Researcher: The target is a YbjN domain-containing protein from Nocardioides.

Target sequence: MDPVRQAVLDYLDGQSWDYDEHDTFIGLNLAGQTGEWPVVFFMPPDTEVLIVYSILPVEVSPEWARNVSSYLTAANFGLSIGSFEVDLAAGPRYGEVRYRTSVELRDVPPSTAIVRNLVDANVATVDAYLSGLLEAAQGRPFESCIADAEGAD

Starting minibinder: GYENADLGSEIQQYYFDNGSYWGALLFLFELAKQLKAVEDGEEEEYSELVKSFISYLKSKGYSDDEIEDFLDEVADAADDEKRMEEILDEFRSR

Co-folded model of the target and the binder:
């Protein structure tokens, strides 16, 4: 058993959450304060890296892709852990927006505390920026979306 | 605060057509699980998620035979990550 995968399973079992195991990832759905979205624990083969993706429930059309990219760039500036990503390559994955937190565990014993910290930072950040992302994807100027997301506190 | 959730069928279906690749992939695995529950006799009829997806495919112009074939492929891929990715890639390449 991969020690990193085992730490993820131990964390999820400790929460008593339902999840689905697959060869390269473990998936589930989480509800934050602003909505619900899929979360994926990705453990790339032959690495000791753990990646947590929040998969954002947003459609990104080519018309608004630049506005969304600007929103995400502004949101990323200053974040201490993780980043938003958008895939704008032509193909079946175009427009995917996700939030990534990750850690390399080479020579570091994996633990449920490490997993929890990645998830906590991930969900908290998505909760802060999701509403502005949805508005930017519908064409609201990203400057206004960012002002609201960062001033709503 | 956050907690485990069941995504609503409308949100999962949205992922499948126009949304995140990961969201769509997870939807197909959930669909496969629910299809297998009926095949295995654990449920007597299709869930609301399965029924909604069938209605979605009909609305896109798929025939009953095409729908049956697609659902069979999805159910057969329930434990096969690579095959499920292929099914999704083929669907989204249309």
């Amino acid at each position: 058993m991969d020690p990193v995968r085992q730490a993820v399973l131990d964390y999820l079992d400790g929460q008593s959450w339902d999840y689905d195991e697959h060869d390269t990832f473990i998936g589930l759905n989480l509800a934050g304060q602003t909505g619900e979205w899929p979360v994926v624990f990705f453990m790339p083969p032959d690495t000791e890296v753990l990646i947590v993706y929040s998969i954002l429930p947003v459609e990104v059309s080519p018309e608004w892709a630049r506005n969304v990219s600007s929103y995400l760039t502004a949101a990323n500036f200053g974040l201490s852990i993780g980043s938003f990503e958008v895939d704008l390559a032509a193909g079946p994955r175009y427009g995917e927006v996700r939030y990534r937190t990750s850690v390399e565990l080479r020579d570091v014993p994996p633990s449920t505390a490490i997993v929890r910290n990645l998830v906590d930072a991930n969900v908290a950040t998505v909760d802060a920026y999701l509403s502005g992302l949805l508005e930017a994807a519908q064409g609201r100027p990203f400057e206004s979306c960012i002002a609201d997301a960062e001033g709503a506190d | 605060g956050y907690e485990n959730a069941d995504l609503g069928s409308e949100i999962q279906q949205y992922y499948f057509d126009n949304g995140s690749y990961w969201g769509a992939l997870l939807f197909l695995f959930e669909l496969a699980k629910q299809l297998k529950a009926v095949e295995d006799g654990e449920e007597e009829e299709y869930s609301e998620l399965v029924k909604s997806f069938i209605s979605y495919l009909k609305s896109k112009g798929y025939s009953d035979d095409e729908i049956e074939d697609f659902l069979d492929e999805v159910a057969d891929a329930a434990d096969d990550e690579k095959r499920m990715e292929e099914i999704l890639d083929e669907f989204r390449s249309r």

Modeller: All structures and binding outcomes here are computed, not measured.

Researcher: True or false: mutating the binder's Trp22 to Val and Glu81 to Tyr weakens predicted binding.

Modeller: True, greatly, and no reliable complex emerges. Trp22 lies against the target's Phe25, Val40, Ile55 and Glu96, while Glu81 hydrogen-bonds to its Asp23 and Thr24. Either loss could be responsible. The starting design remains the parent.

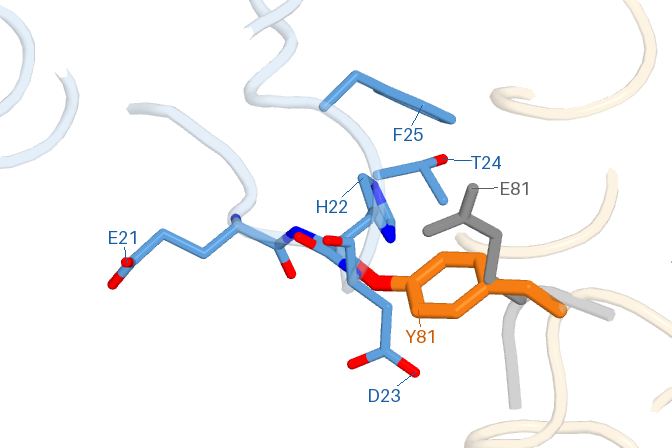
Glu81 to Tyr near target Asp23, Thr24 and Phe25, with the old side chain gray, the new orange and the target blue. Dashes in these pictures mark polar contacts in a single prediction; the text counts only contacts that most of the models share.

Researcher: How would you describe the impact of Glu3 to Ser?

Modeller: Negligible, the predictions suggest, so it is dropped. Both residues hydrogen-bond to target Ala31 backbone to backbone, which needs no particular side chain.

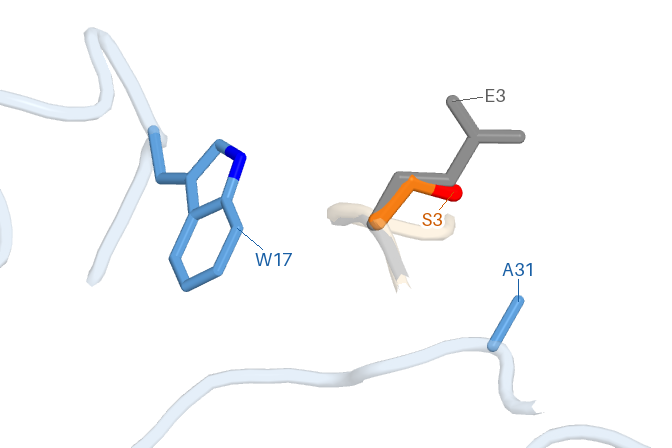
Glu3 to Ser beside target Trp17 and Ala31.

Researcher: Should Tyr2 to Met bind worse than the parent?

Modeller: No, it is predicted to be about the same. Methionine gives up hydrogen bonds to the target's Tyr11 and Asp120 but still covers its Trp17, Val119 and Val123, so hydrophobic contact may matter more here. Tyr2 stays.

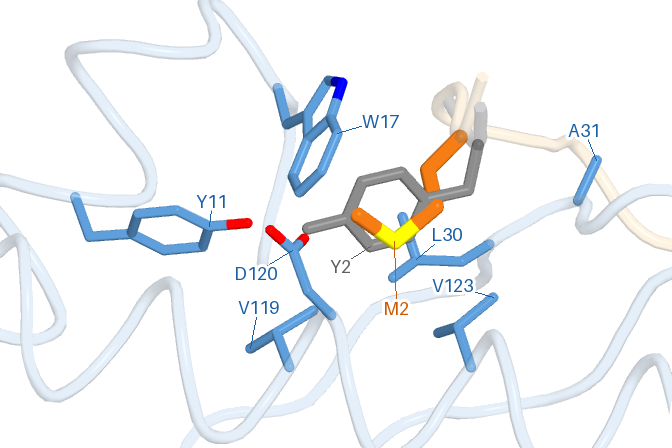
Tyr2 to Met among target Tyr11, Trp17, Val119, Asp120 and Val123.

Researcher: Claim: Leu7 to Val with Lys33 to Glu makes a better binder. Agree or disagree?

Modeller: Disagree; predicted binding is worse, and neither is kept. The shorter valine no longer reaches target Glu36 and Pro38, and Glu33 replaces a salt bridge to target Asp20 with a like charge. Both could hurt.

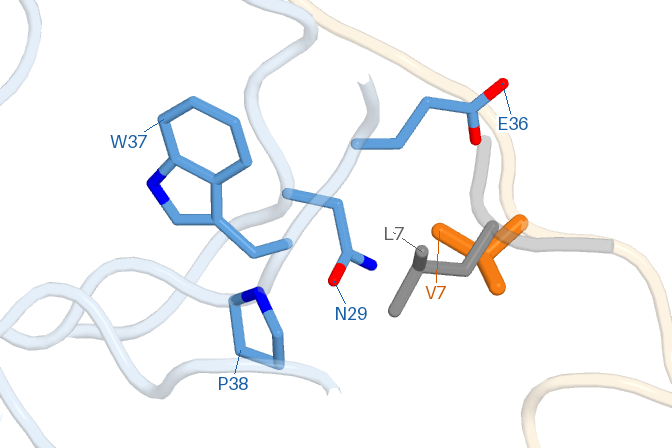
Leu7 to Val near target Asn29, Glu36 and Pro38.

Researcher: If built, would Leu26 to Lys with Glu30 to Ser beat the parent?

Modeller: Probably not; it is predicted to fall far short, with no dependable placement. Leu26, on the second helix, rests on target Phe25 and Pro38. A charge there plausibly costs more than removing Glu30's repulsion with target Asp20 could repay.

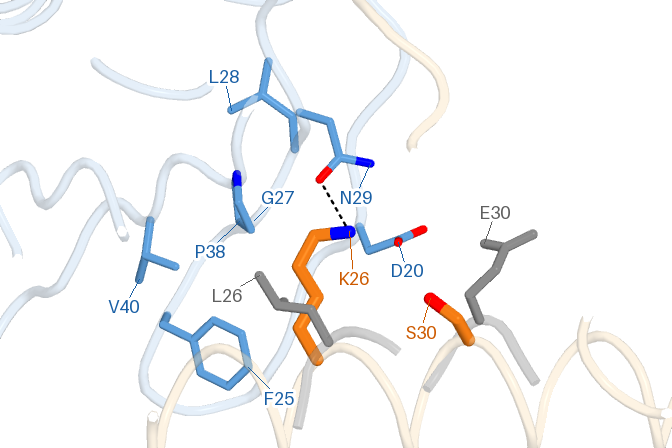
Leu26 to Lys and Glu30 to Ser near target Asp20, Phe25 and Pro38.

Researcher: Sort Glu3 to Trp with Lys33 to Tyr: stronger, weaker or no change?

Modeller: Much weaker in the prediction, which finds no convincing complex. Tyrosine cannot form Lys33's salt bridge to target Asp20, and tryptophan may be too bulky beside target Ala31. The parent stands.

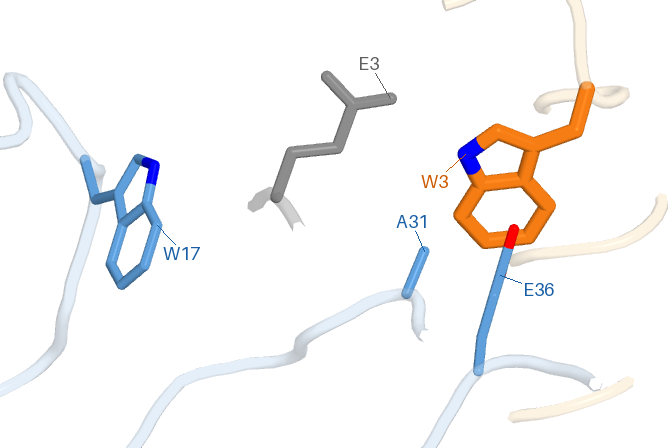
Glu3 to Trp, laid onto the earlier pose, near target Trp17, Ala31 and Glu36.

Researcher: True or false: Tyr14 to Asn with Ser20 to Tyr weakens binding.

Modeller: False; predicted binding barely shifts, so both are set aside. Position 14 loses its hydrogen bond to the backbone of target Glu59. Tyr20 trades serine's bond with target Glu96 for bonds to the Val58 and Glu59 backbone, perhaps compensating.

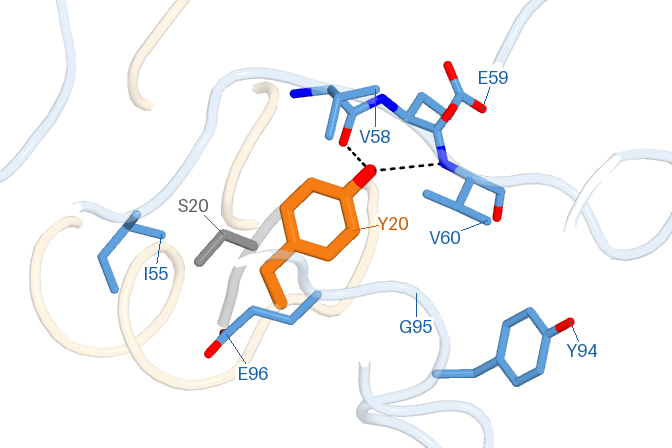
Ser20 to Tyr near target Val58, Glu59, Gly95 and Glu96.

Researcher: What is the impact of Ile11 to Arg with Arg92 to Gln?

Modeller: Positive, by prediction, and this becomes the parent. Ile11 had no stable target contact, whereas arginine forms a salt bridge with target Glu36. Gln92 exchanges a bond to the backbone of target Pro92 for packing against it and a hydrogen bond to target Arg93. The binder's Trp22 also gains target Phe42 and Tyr53. This round cannot divide the credit.

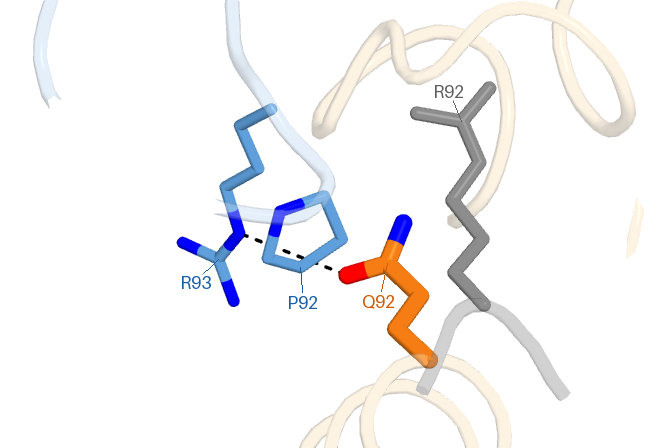
Arg92 to Gln beside target Pro92 and Arg93.

Researcher: Should Tyr15 to Trp with Glu30 to Lys bind worse than this parent?

Modeller: Yes, worse in the model, so neither stays. Trp15 adds target Leu56 to tyrosine's contacts with Pro38, Ile55 and Pro57, and Lys30 removes a repulsion without finding a partner. However, the binder's Trp22 loses target Phe42 and Tyr53, so the larger ring may disturb nearby packing.

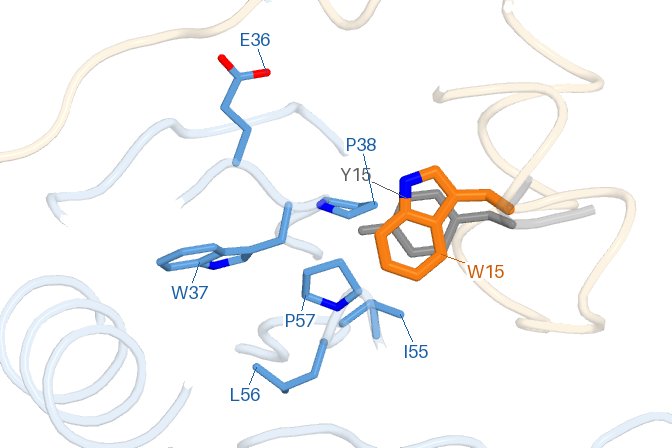
Tyr15 to Trp against target Pro38, Ile55, Leu56 and Pro57.

Researcher: Claim: Asn18 to Leu with Glu81 to Leu improves binding. Agree?

Modeller: Disagree; it is expected to bind worse, and is discarded. Leu18 leans on target Glu59, which asparagine only grazed. Leu81 still touches target Phe25 but cannot hydrogen-bond to Asp23 and Thr24, the likelier cost.

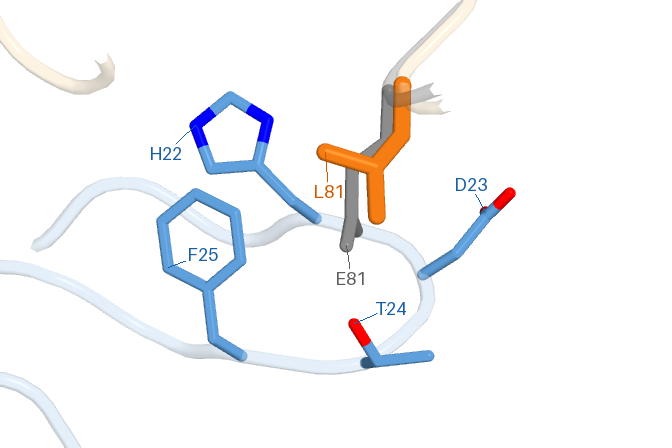
Glu81 to Leu beside target Asp23, Thr24 and Phe25.

Researcher: Would Asn4 to Trp with Gln92 to Trp beat the parent?

Modeller: Probably not; they are modelled as even, so the parent stays. Trp4 gains packing against target Asp18 and Leu28 but drops a bond to the Asn29 backbone. Trp92 loses the bond to target Arg93, and the binder's Ala5 loses packing. These effects may cancel.

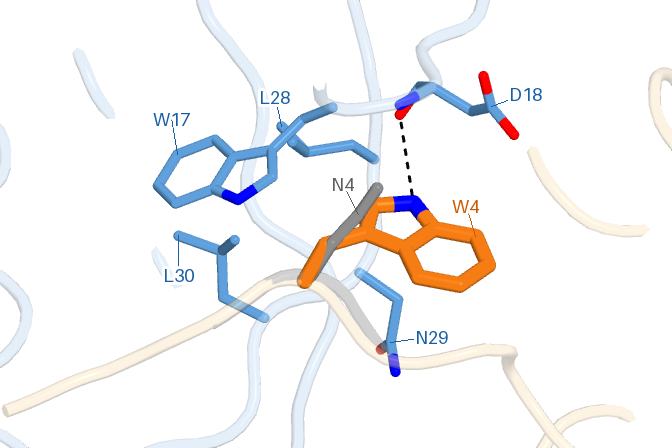
Asn4 to Trp near target Trp17, Asp18, Leu28 and Asn29.

Researcher: Which bin for Asn18 to Arg: stronger, weaker or no change?

Modeller: Stronger predicted binding, making it the new parent. Where asparagine only brushed target Glu59, the longer arginine hydrogen-bonds to the backbone of target Leu56. Its positive charge may also suit the acidic surroundings.

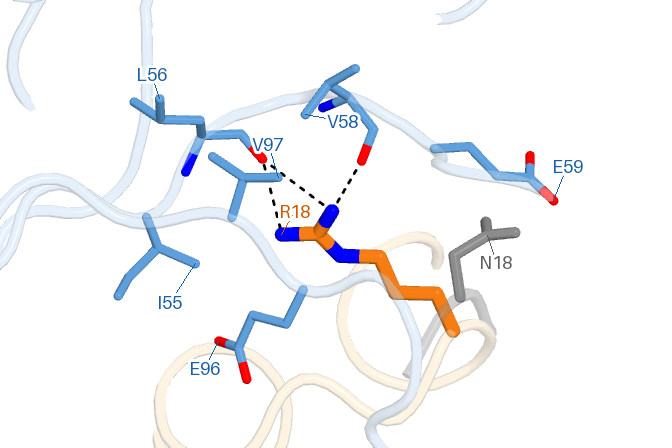
Asn18 to Arg near target Leu56, Glu59 and Glu96.

Researcher: True or false: Glu3 to Tyr with Glu81 to Arg weakens binding.

Modeller: True, predicted binding drops sharply, leaving no trustworthy complex. Glu81's hydrogen bonds to target Asp23 and Thr24 may outweigh its repulsion with Asp23. But an aromatic at position 3 also featured in an earlier large drop, so the blame is unclear. Both are rejected.

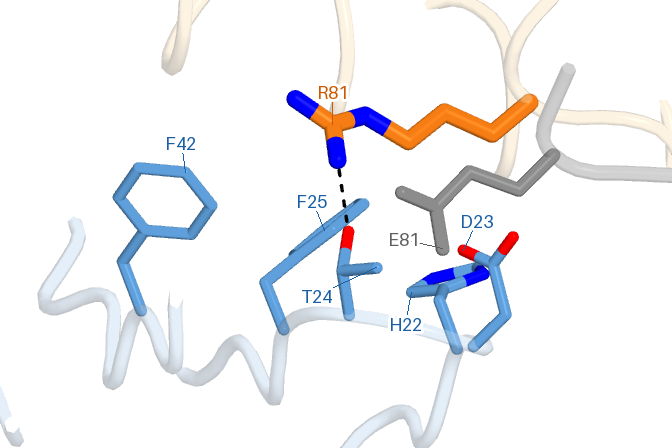
Glu81 to Arg near target His22, Asp23, Thr24 and Phe25.

Researcher: How would you describe the impact of Gln92 to Phe?

Modeller: Strongly negative, the model says, so Gln92 stays. Both side chains rest against target Pro92, and the contacts don't explain the drop. Bulk alone is an unlikely reason, since the variant carrying Trp92 held level.

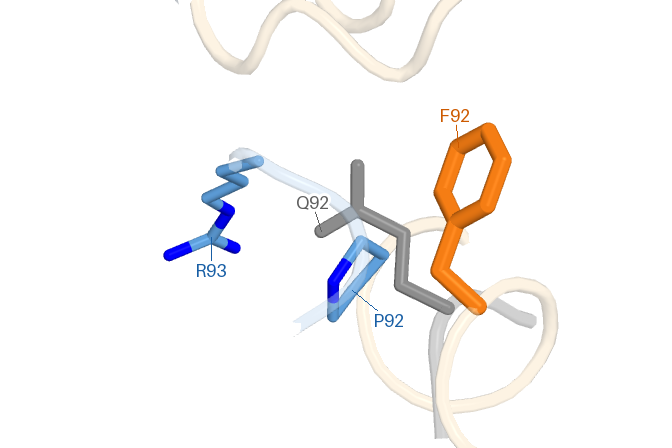
Gln92 to Phe beside target Pro92 and Arg93.

Researcher: Should Gly1 to Gln with Ala5 to Val bind worse than the parent?

Modeller: No, it is predicted to bind better, and both carry forward. Gln1, like glycine, only skims the target. Val5 keeps alanine's backbone bond to target Asn29 and its packing against Asn29, Leu30, Ala31 and Glu36. Valine may favor an extended backbone along that strand, but the contacts don't settle the cause.

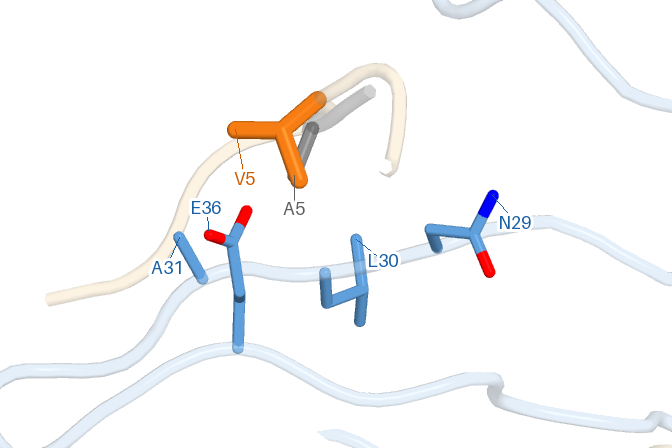
Ala5 to Val against target Asn29, Leu30, Ala31 and Glu36.

Researcher: Claim: Tyr2 to Trp with Gln92 to Phe is better. Agree?

Modeller: Disagree; predicted binding is far worse, and the parent is unchanged. Trp2 gains target Ala124 but loses Leu30, Val119 and the hydrogen bonds to Tyr11 and Asp120. Phe92 lacks the bond to target Arg93 and was already very costly alone, so tryptophan's share is uncertain.

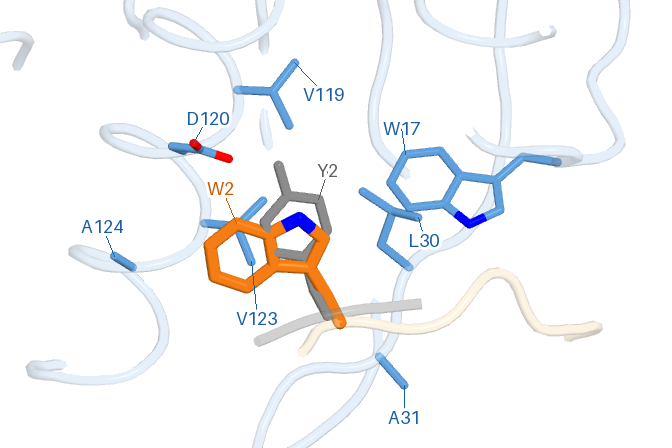
Tyr2 to Trp near target Trp17, Asp120, Val123 and Ala124.

Researcher: Would Leu26 to Ile with Asp89 to Ala beat the parent?

Modeller: Probably not; it falls short in the prediction and is dropped. Isoleucine, branched nearer the backbone, only grazes target Phe25, where leucine packed. Ala89 gives up a salt bridge to target Arg93. Either may contribute.

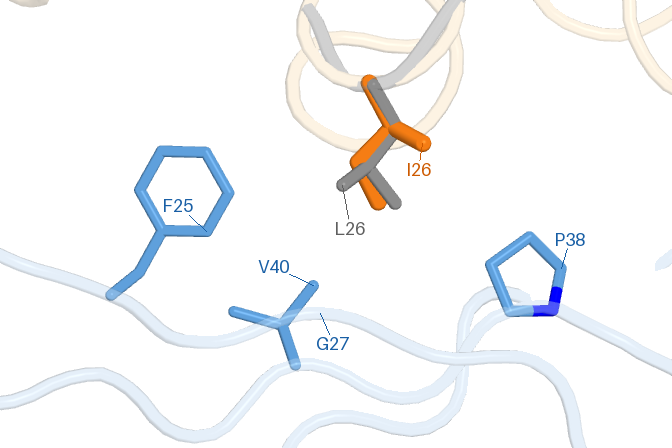
Leu26 to Ile near target Phe25, Pro38 and Val40.

Researcher: Sort Asn4 to Gln with Gln13 to Ile: stronger, weaker or no change?

Modeller: Stronger, as computed, and both are kept. Gln4 retains contact with target Trp17 and the bond to Asp18's backbone, loses the bond to Asn29, and adds packing against Asp18 and Leu28. Trp4 did much the same in a variant that gained nothing, so this may not be the whole explanation. Position 13 has no lasting target contact before or after, though isoleucine could act through the binder's fold.

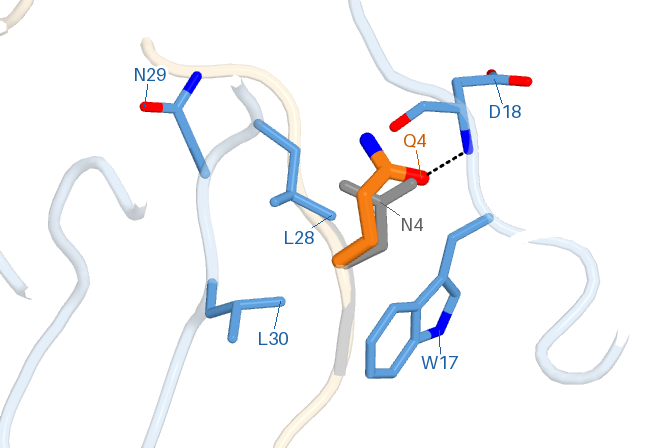
Asn4 to Gln near target Trp17, Asp18, Leu28 and Asn29.

Researcher: Which design comes out best?

Modeller: That one, predicted to bind far better than the start, with a confidently modelled interface. It carries Gln1, Gln4, Val5, Arg11, Ile13, Arg18 and Gln92.

Final sequence: QYEQVDLGSERQIYYFDRGSYWGALLFLFELAKQLKAVEDGEEEEYSELVKSFISYLKSKGYSDDEIEDFLDEVADAADDEKRMEEILDEFQSR

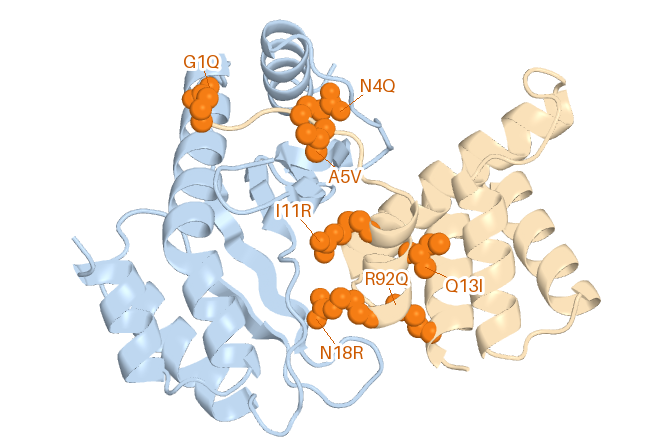
The final complex, with the target pale blue, the binder pale orange and the mutated side chains as orange spheres.

Researcher: What does this target want from a binder?

Modeller: The predictions favor an extended N-terminus whose positions 3 and 5 pair backbones with target Ala31 and Asn29. Tyrosine or methionine at 2 covers the hydrophobic patch around target Trp17, with Gln4 and Val5 alongside. In the center, they favor Tyr15, Trp22 and Leu26 over the target's Phe25, Pro38, Val40 and Ile55.

Around that core, they favor polar partners: Arg18 reaching target backbone, finally at Val58 and Gly95; Lys33 opposite target Asp20; Glu81 bonding to target Asp23 and Thr24; and Asp89 and Gln92 meeting target Arg93. Arg11 arrived in an improved design, but its salt bridge is absent from the final model.

The clearest thing to avoid is phenylalanine at 92. On evidence from paired mutations only, the predictions also disfavor aromatics at 3, shrinking Trp22, and replacing Leu26, Lys33 or Glu81.